Interviewer: The target is the arsenical resistance operon transcriptional repressor ArsD, from an unclassified Chloroflexota.

Target sequence: MNPTIRVTVIDDSQAEKCEGRCGLDLSRRETFISAAEALDRLFAGRVQLQYHELSDPQVGASYPDIAQKVATGSLALPLLLVNGKVRISGYFDIDLMQRVIQTEMEIEEP

Starting nanobody, numbered sequentially: QVQLQESGGGLVQAGSSLRLACAATGSSFIFHAIGWYRQAPGKQRGMVAIIRISGITEYADSVKGRFTISRDNAKNTVYLQMNSLKPEDTATYYCHAETGEWSPDIDEPLEYWGQGTQVTVSS

A model of the two together, with the target as the first chain:
Amino acid sequence: MNPTIRVTVIDDSQAEKCEGRCGLDLSRRETFISAAEALDRLFAGRVQLQYHELSDPQVGASYPDIAQKVATGSLALPLLLVNGKVRISGYFDIDLMQRVIQTEMEIEEP
Amino acid sequence: QVQLQESGGGLVQAGSSLRLACAATGSSFIFHAIGWYRQAPGKQRGMVAIIRISGITEYADSVKGRFTISRDNAKNTVYLQMNSLKPEDTATYYCHAETGEWSPDIDEPLEYWGQGTQVTVSS
């Protein structure tokens, strides 16, 4: 059984909506399911996708450094974390997610 | 909290069929993968069949062609149809789910196990 790579998206569904070209909105359950299915097929079950709402107090308490950096503008939502490390800040789509995840797999393989 | 409840086990004769069900209760979480493992006394627990969120299935070599896993995504329920049962299939069958795919609750466990259901196949 291959080790699972945990991919976490942190966003704020209550933030102002974007105008024009928007990235993925994984706070929507149907969008999350579609992304998770696509990543599962592409990476042969090695990727587990998670979504956390930053405005949830439990999430903010669990990610205090991230919450502070978002509040100060050092990081912009949405965030993509791979195995707990921030890899994308501000915007992503499924294509960018795939490329970043693939790069992380190559770094961690022997 | 998610709880996995197995049902459908029992004592049957060789060549018979059984259908196991595993129902997830207490949550609407999305499972990354859900399936069945089995353990006979004195042996290691081993994978039997898994269905992933994409619908892709995986089977142990010893059950291919005889067992079929299926999933009702709307009910978070997985089924294992076991045909042409052999005495070697005798074991406790455990439902297993990898979770945390989508959750507002960050402290949710990464996986769940059922309590197990006994399948005994007599000659």
């Amino acid at each position: 059984m291959n080790p699972t790579i945990r991919v976490t998206v942190i966003d704020d569904s209550q933030a102002e909506k974007c105008e024009g070209r928007c990235g993925l909105d994984l706070s929507r359950r149907e969008t999350f399911i579609s992304a998770a299915e696509a990543l599962d097929r592409l990476f042969a079950g090695r990727v587990q996708l998670q979504y956390h709402e930053l405005s949830d107090p439990q999430v903010g308490a669990s990610y205090p450094d991230i919450a502070q950096k978002v509040a100060t503008g050092s990081l912009a939502l949405p965030l993509l974390l791979v195995n707990g490390k921030v890899r994308i800040s501000g915007y992503f789509d499924i294509d960018l997610m795939q490329r970043v995840i693939q790069t992380e797999m190559e770094i961690e393989e022997p | 909290q998610v709880q996995l409840q197995e049902s459908g086990g029992g004592l049957v004769q060789a060549g018979s069929s059984l259908r196991l069900a595993c129902a997830a209760t207490g949550s609407s979480f999305i499972f990354h993968a859900i399936g069945w493992y089995r353990q006979a006394p004195g042996k290691q627990r081993g994978m039997v069949a898994i269905i992933r969120i994409s619908g892709i299935t995986e089977y142990a070599d010893s059950v291919k062609g005889r067992f079929t896993i299926s999933r009702d995504n709307a009910k978070n329920t997985v089924y294992l149809q076991m045909n042409s049962l052999k005495p070697e299939d005798t074991a406790t069958y455990y439902c297993h789910a990898e979770t945390g795919e989508w959750s507002p609750d960050i402290d949710e466990p990464l996986e769940y196990w059922g309590q197990g259901t006994q399948v005994t196949v007599s000659s």

Designer: All structures and outcomes here are computed, so they describe the predicted quality of the interface and have no support from experiment.

Interviewer: The first round changes Ser103Arg in the binder's CDR3. What happens?

Designer: It is expected to help. Serine made a backbone hydrogen bond to the target's His52. Arginine instead pairs its backbone with Tyr51, lies against that residue, hydrogen-bonds to the Ser27 backbone and forms a salt bridge with Glu53. Its length and positive charge probably suit this acidic spot. The binder's Trp102 also gains contact with the target's Arg29, and Arg103 is carried forward.

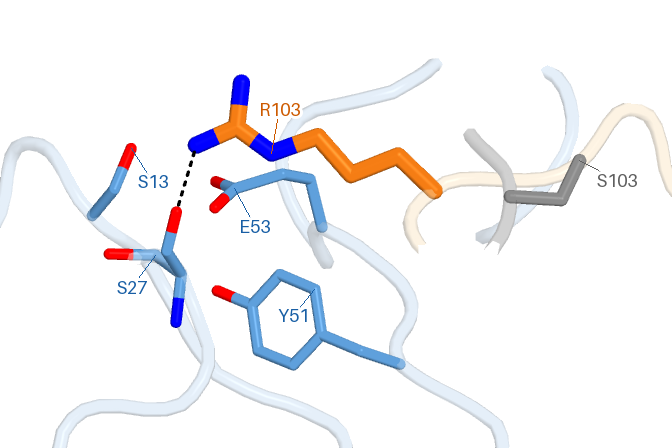
Ser103Arg near the target's Ser27, Tyr51 and Glu53, with the old side chain gray, the new one orange and target residues blue. The close-ups each come from a single predicted structure, whose polar contacts are dashed; the description keeps to bonds found in a majority of the models.

Interviewer: What about Glu101Pro, in the same loop?

Designer: That is expected to hurt badly, leaving no reliable binding pose. Glu101 only grazes the target's Phe32 and the strand from Leu49 to Tyr51, so its contacts hardly explain this. Proline may force an unsuitable bend on the loop.

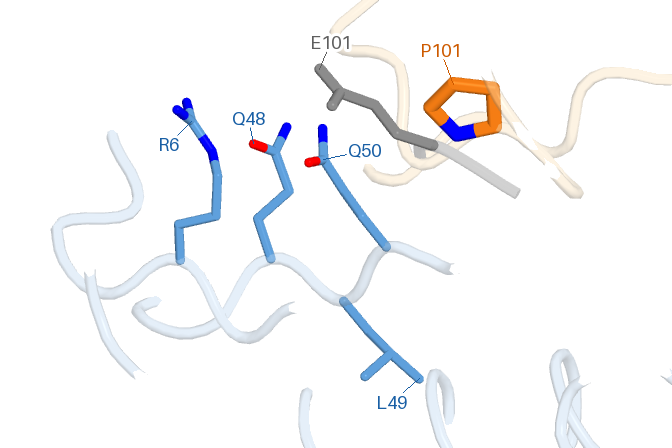
Glu101Pro beside the target's Arg6, Gln48, Leu49 and Gln50.

Interviewer: And Ile106Pro, further along CDR3?

Designer: This change is expected to help and joins the incumbent. Isoleucine rested on the target's Gln58 and Ser62. Proline keeps those and adds His52, Val59 and Tyr63. Its compact ring seems to fit this surface and may steady the loop.

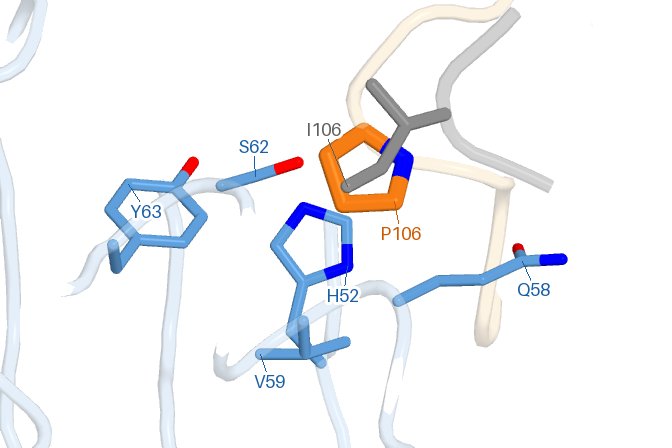
Ile106Pro with the target's His52, Gln58, Val59, Ser62 and Tyr63.

Interviewer: How does Glu101Pro fare with Pro106 in place?

Designer: Again it is expected to hurt severely, with no dependable pose. In this incumbent, Glu101 leans on the target's Gln50 and pairs its backbone with Tyr51. Proline restricts backbone angles and lacks an amide hydrogen, either of which could spoil the approach to that strand.

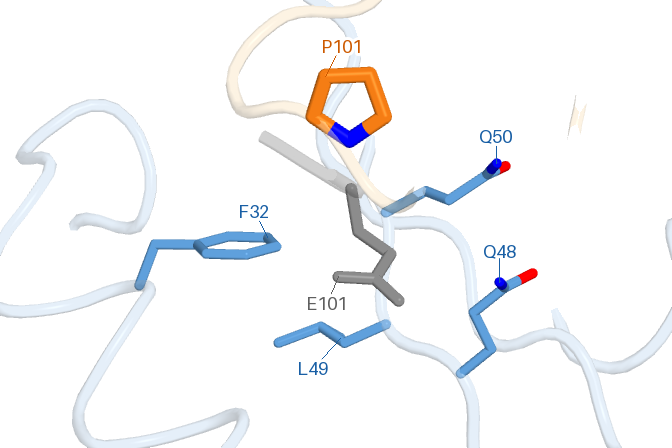
Glu101Pro near the target's Phe32, Gln48, Leu49 and Gln50.

Interviewer: What does Trp102Phe do in CDR3?

Designer: It is expected to hurt, so tryptophan stays. Both rings nestle against the target's Ser27, Arg28, Arg29, Phe32 and Tyr51, but only tryptophan hydrogen-bonds to the Leu26 backbone. Phenylalanine has no ring NH and less surface, and both differences may matter.

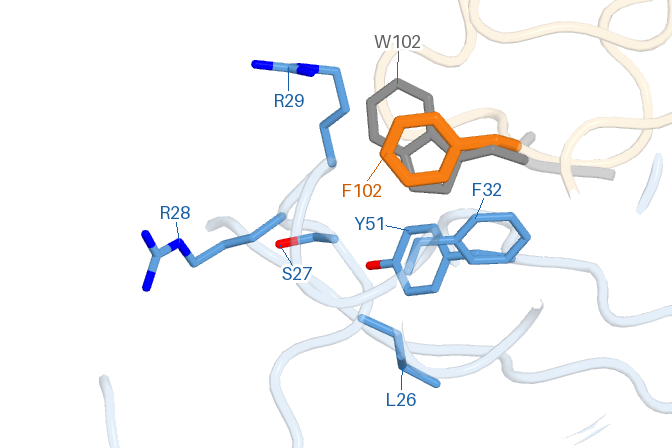
Trp102Phe among the target's Leu26 to Arg29, Phe32 and Tyr51.

Interviewer: Over in the binder's CDR2, what comes of Arg52Lys?

Designer: The swap is expected to hurt greatly. Arginine lies against the target's Asp40 and Gly45 and forms a salt bridge with Asp40, whereas lysine yields no trustworthy pose. Since the charge is preserved, the site probably needs arginine's reach or its flat guanidinium group.

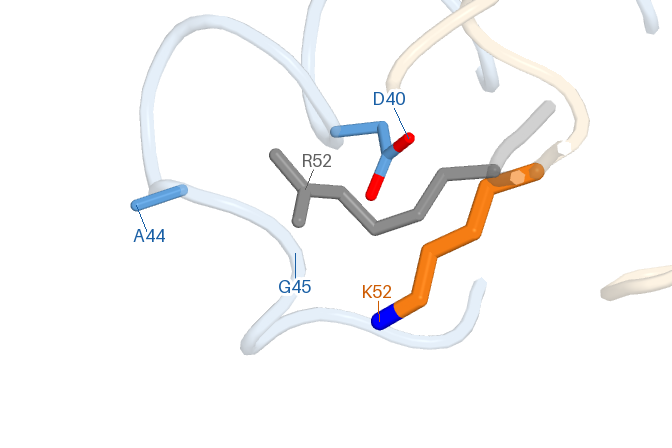
Arg52Lys by the target's Asp40, Ala44 and Gly45.

Interviewer: And His32Phe in CDR1?

Designer: It is expected to hurt a great deal. Histidine touches the target's Gln48, while phenylalanine finds no lasting contact and the binder shifts. New contacts appear, including the binder's Phe31 on the target's Arg29, but Arg52 loses its salt bridge to the target's Asp40. A ring without polar atoms may sit poorly beside glutamine.

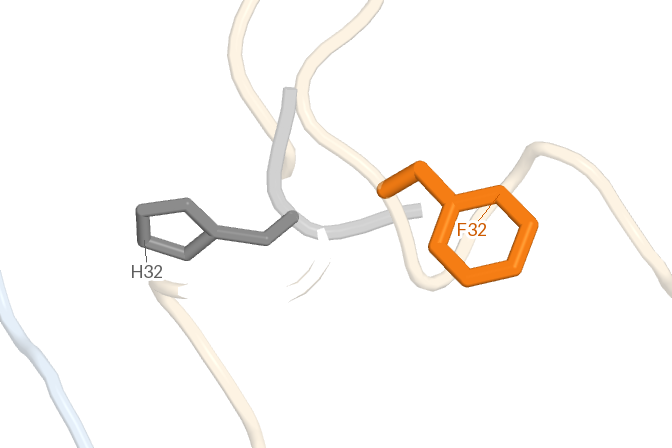
His32Phe with the old binder overlaid on the new pose and no target residue close enough to draw.

Interviewer: Next is Ile53Phe, in CDR2. How does it do?

Designer: This one is expected to hurt heavily, and the binder has no convincing pose. Isoleucine sits against a target helix at Ala36, Glu37 and Asp40. Alanine's small side chain likely leaves a shallow hollow that an aromatic ring overfills.

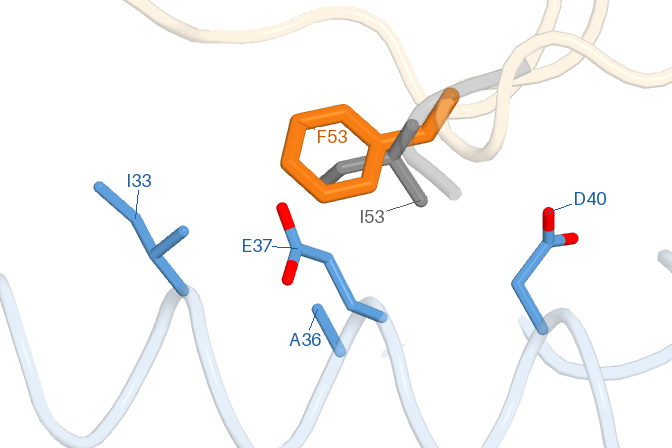
Ile53Phe against the target's Ile33, Ala36, Glu37 and Asp40.

Interviewer: What about the smaller Ile53Val?

Designer: Valine is also expected to hurt sharply. It holds none of isoleucine's helix contacts, and the pose moves. The binder's Arg52 comes away from the target's Asp40 and Gly45, while Arg103 trades the target's Tyr51 for His52. Valine is just one carbon shorter, which suggests a very exact fit.

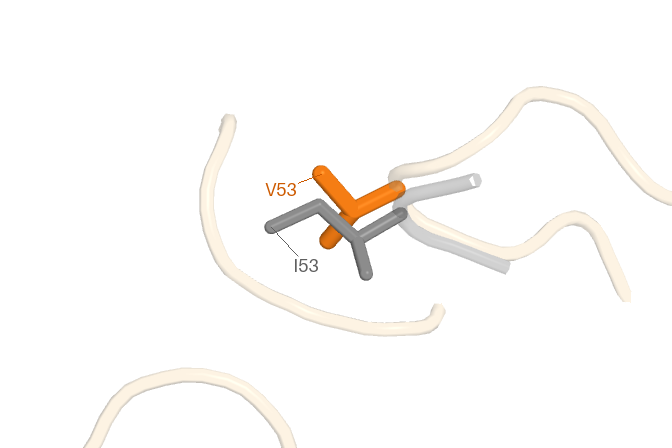
Ile53Val with the old binder superimposed on the new pose and no target residue near enough to show.

Interviewer: Back in CDR3, what is the outcome of Arg103Leu?

Designer: It is expected to hurt badly. Arginine pairs its backbone with the target's Tyr51 and rests against it, but with leucine no credible pose emerges. A branched, greasy side chain may be ill suited to the polar surroundings near the target's Glu53.

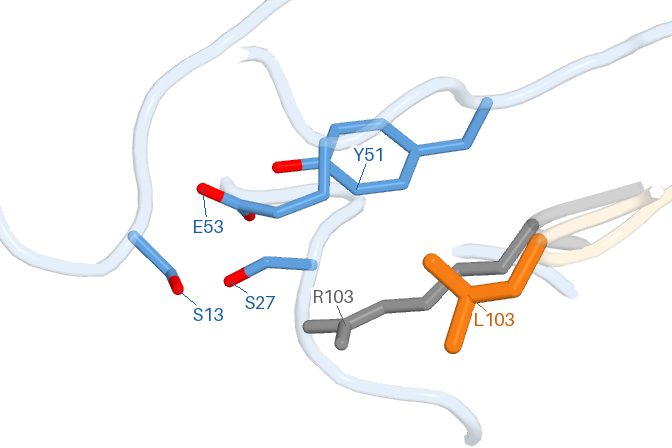
Arg103Leu near the target's Ser13, Ser27, Tyr51 and Glu53.

Interviewer: And Ile53Tyr?

Designer: Tyrosine is expected to hurt severely. Isoleucine's seat on the target's Ala36, Glu37 and Asp40 gives way to no reliable pose. As with phenylalanine, bulk is the likely problem, and a hydroxyl does not make up for it.

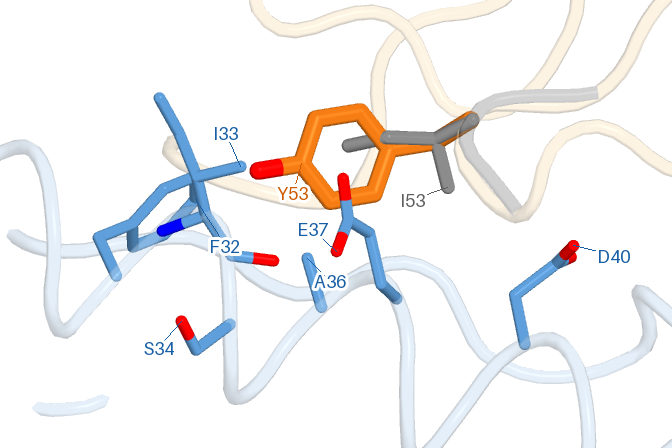
Ile53Tyr overlaid on the earlier design's pose, near the target's Ile33, Ala36, Glu37 and Asp40.

Interviewer: What happens with Gly100Leu in CDR3?

Designer: It is expected to help greatly and enters the incumbent. Glycine made no consistent contact, whereas leucine settles on the target's Phe32 and Ile33, probably burying a hydrophobic patch on the helix. The binder's Ile30 gives up its contact with Phe32, and Glu101 gains a hydrogen bond to the target's Gln48.

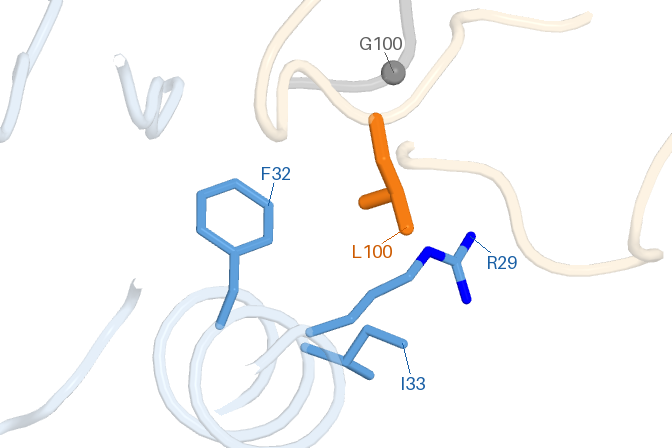
Gly100Leu beside the target's Arg29, Phe32 and Ile33.

Interviewer: What does reversing a charge with Arg103Glu do?

Designer: The reversal is expected to hurt a lot. Glutamate keeps the backbone pairing and side-chain contact with the target's Tyr51. It loses arginine's contact with Glu53 and the salt bridge, which in this incumbent goes to Asp56. Those two acidic target residues would plausibly repel another negative charge.

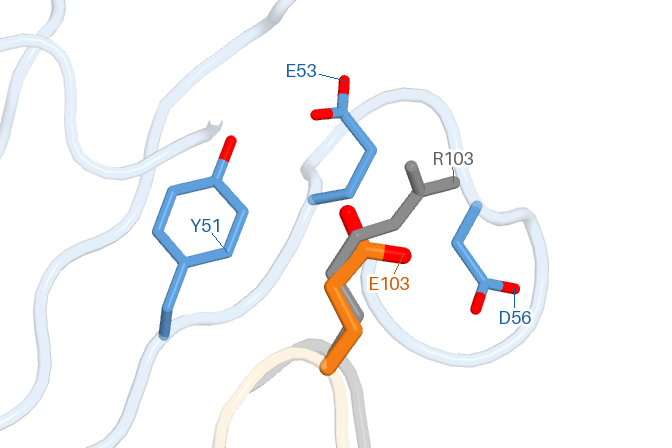
Arg103Glu with the target's Tyr51, Glu53 and Asp56.

Interviewer: How about removing a side chain with Ile53Gly?

Designer: That is expected to hurt heavily. Where isoleucine covered the target's Ala36, Glu37 and Asp40, glycine merely brushes Glu37. The binder's Ser54 also loses its backbone hydrogen bond to Asp40, so isoleucine may help position its neighbor as well as fill space.

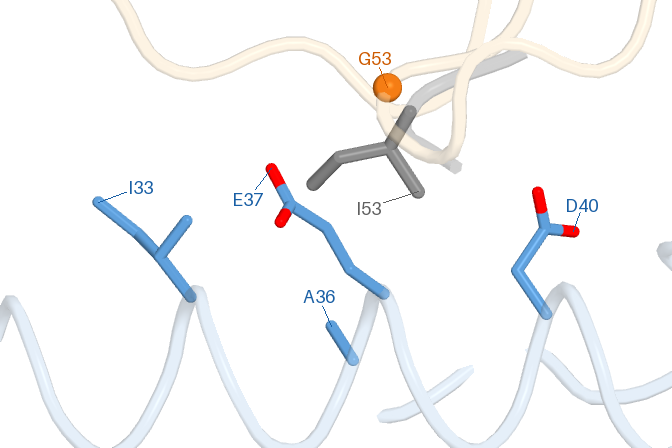
Ile53Gly by the target's Ile33, Ala36, Glu37 and Asp40.

Interviewer: And Trp102Ala?

Designer: Alanine is expected to hurt greatly. Tryptophan's contacts with the target's Leu26 to Arg29, Phe32 and Tyr51 vanish, and alanine touches only Gln50. The binder's Glu101 also loses its hydrogen bonds to Gln48 and Gln50, suggesting that the large ring anchors this part of CDR3.

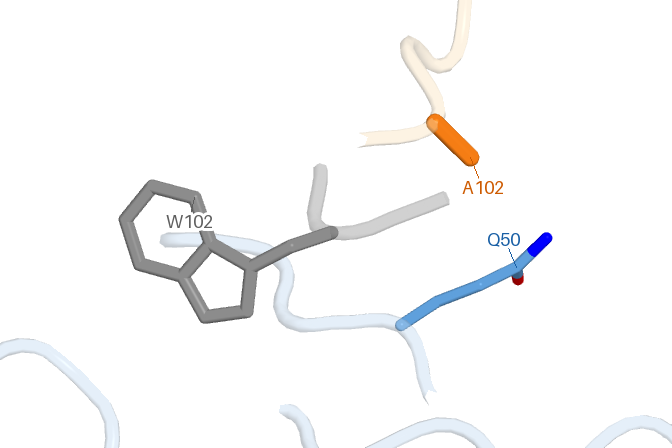
Trp102Ala near the target's Gln50, with the old binder overlaid on the new pose.

Interviewer: How does Ile53Tyr do now that Leu100 is present?

Designer: It is still expected to hurt badly. Isoleucine holds the same place on the target's Ala36, Glu37 and Asp40, and tyrosine again leaves the pose unresolved. The added packing in CDR3 apparently cannot offset a poor fit in CDR2.

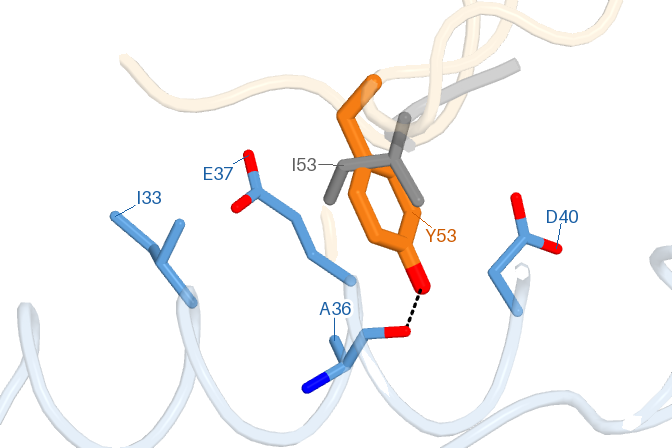
Ile53Tyr next to the target's Ile33, Ala36, Glu37 and Asp40.

Interviewer: What follows from Arg52Ala?

Designer: It is expected to hurt severely. Alanine scarcely reaches the target's Asp40, so the salt bridge and the Gly45 contact go. CDR1 picks up contacts with the target's Arg29, but the binder's Leu100 leaves Ile33, and Glu101 loses its hydrogen bonds to Gln48 and Gln50. Arginine seems to help orient the whole binder.

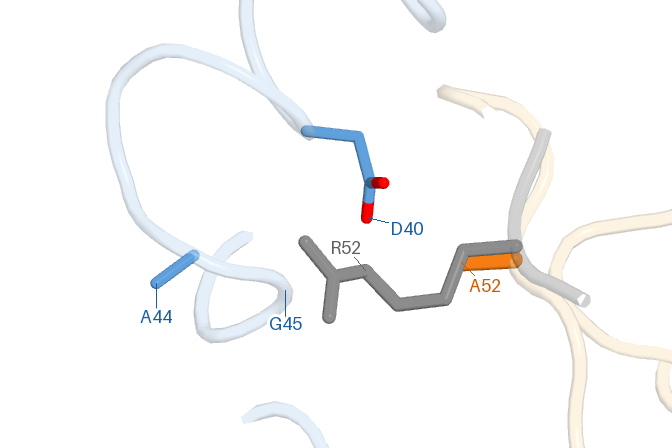
Arg52Ala near the target's Asp40, Ala44 and Gly45.

Interviewer: And Trp102Gln?

Designer: Glutamine is expected to hurt a great deal. It preserves the hydrogen bond to the target's Leu26 backbone and still touches Phe32 and Tyr51, but no longer covers Ser27 to Arg29. The binder also loses Glu101's bond to Gln48 and Arg103's salt bridge to Asp56. Phenylalanine cost less in its round, so broad aromatic packing probably matters more than the hydrogen bond.

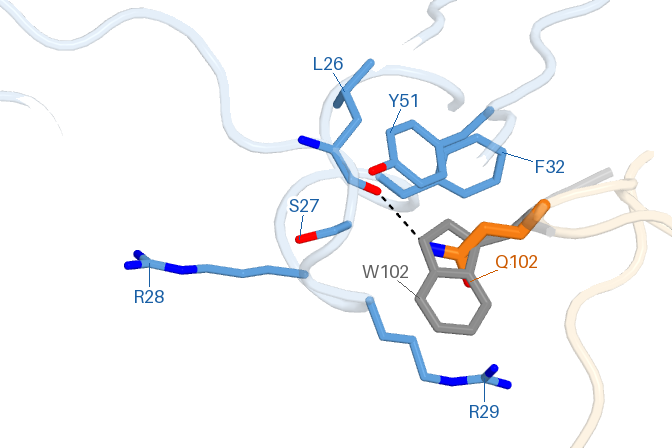
Trp102Gln among the target's Leu26 to Arg29, Phe32 and Tyr51.

Interviewer: Which design comes out best overall?

Designer: The one carrying Gly100Leu/Ser103Arg/Ile106Pro. It is predicted to be far better than the start, with a confidently modelled interface.

Its sequence: QVQLQESGGGLVQAGSSLRLACAATGSSFIFHAIGWYRQAPGKQRGMVAIIRISGITEYADSVKGRFTISRDNAKNTVYLQMNSLKPEDTATYYCHAETLEWRPDPDEPLEYWGQGTQVTVSS

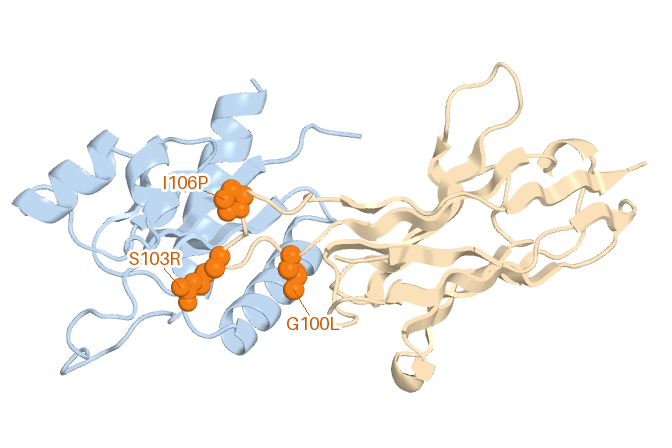
The whole final complex, with the target pale blue, the binder pale orange and the side chains that differ from the start as orange spheres.

Interviewer: What does this target want from a binder?

Designer: The predictions favor a grip shared by CDR2 and CDR3. In CDR2, they favor arginine at 52 for the salt bridge to the target's Asp40, and isoleucine at 53 against Ala36, Glu37 and Asp40. The binder's Ser54 adds hydrogen bonds to Asp40 and Arg41.

In CDR3, they favor a hydrophobic leucine at 100 on the target's Phe32 and Ile33, and tryptophan at 102 spanning Leu26 to Arg29, Phe32 and Tyr51. The binder's Glu101 and Arg103 both pair their backbones with Tyr51. Glu101 also engages the target's Arg6, Gln48 and Gln50, while the long, positive Arg103 reaches Glu53 and Asp56. Proline suits 106, which ends up resting on the target's Gln58.

The predictions argue against proline at the binder's 101, smaller residues at 102, and leucine or a negative charge at 103. They also disfavor aromatic or smaller side chains at 53, phenylalanine in place of His32, and alanine or even the similarly charged lysine at 52.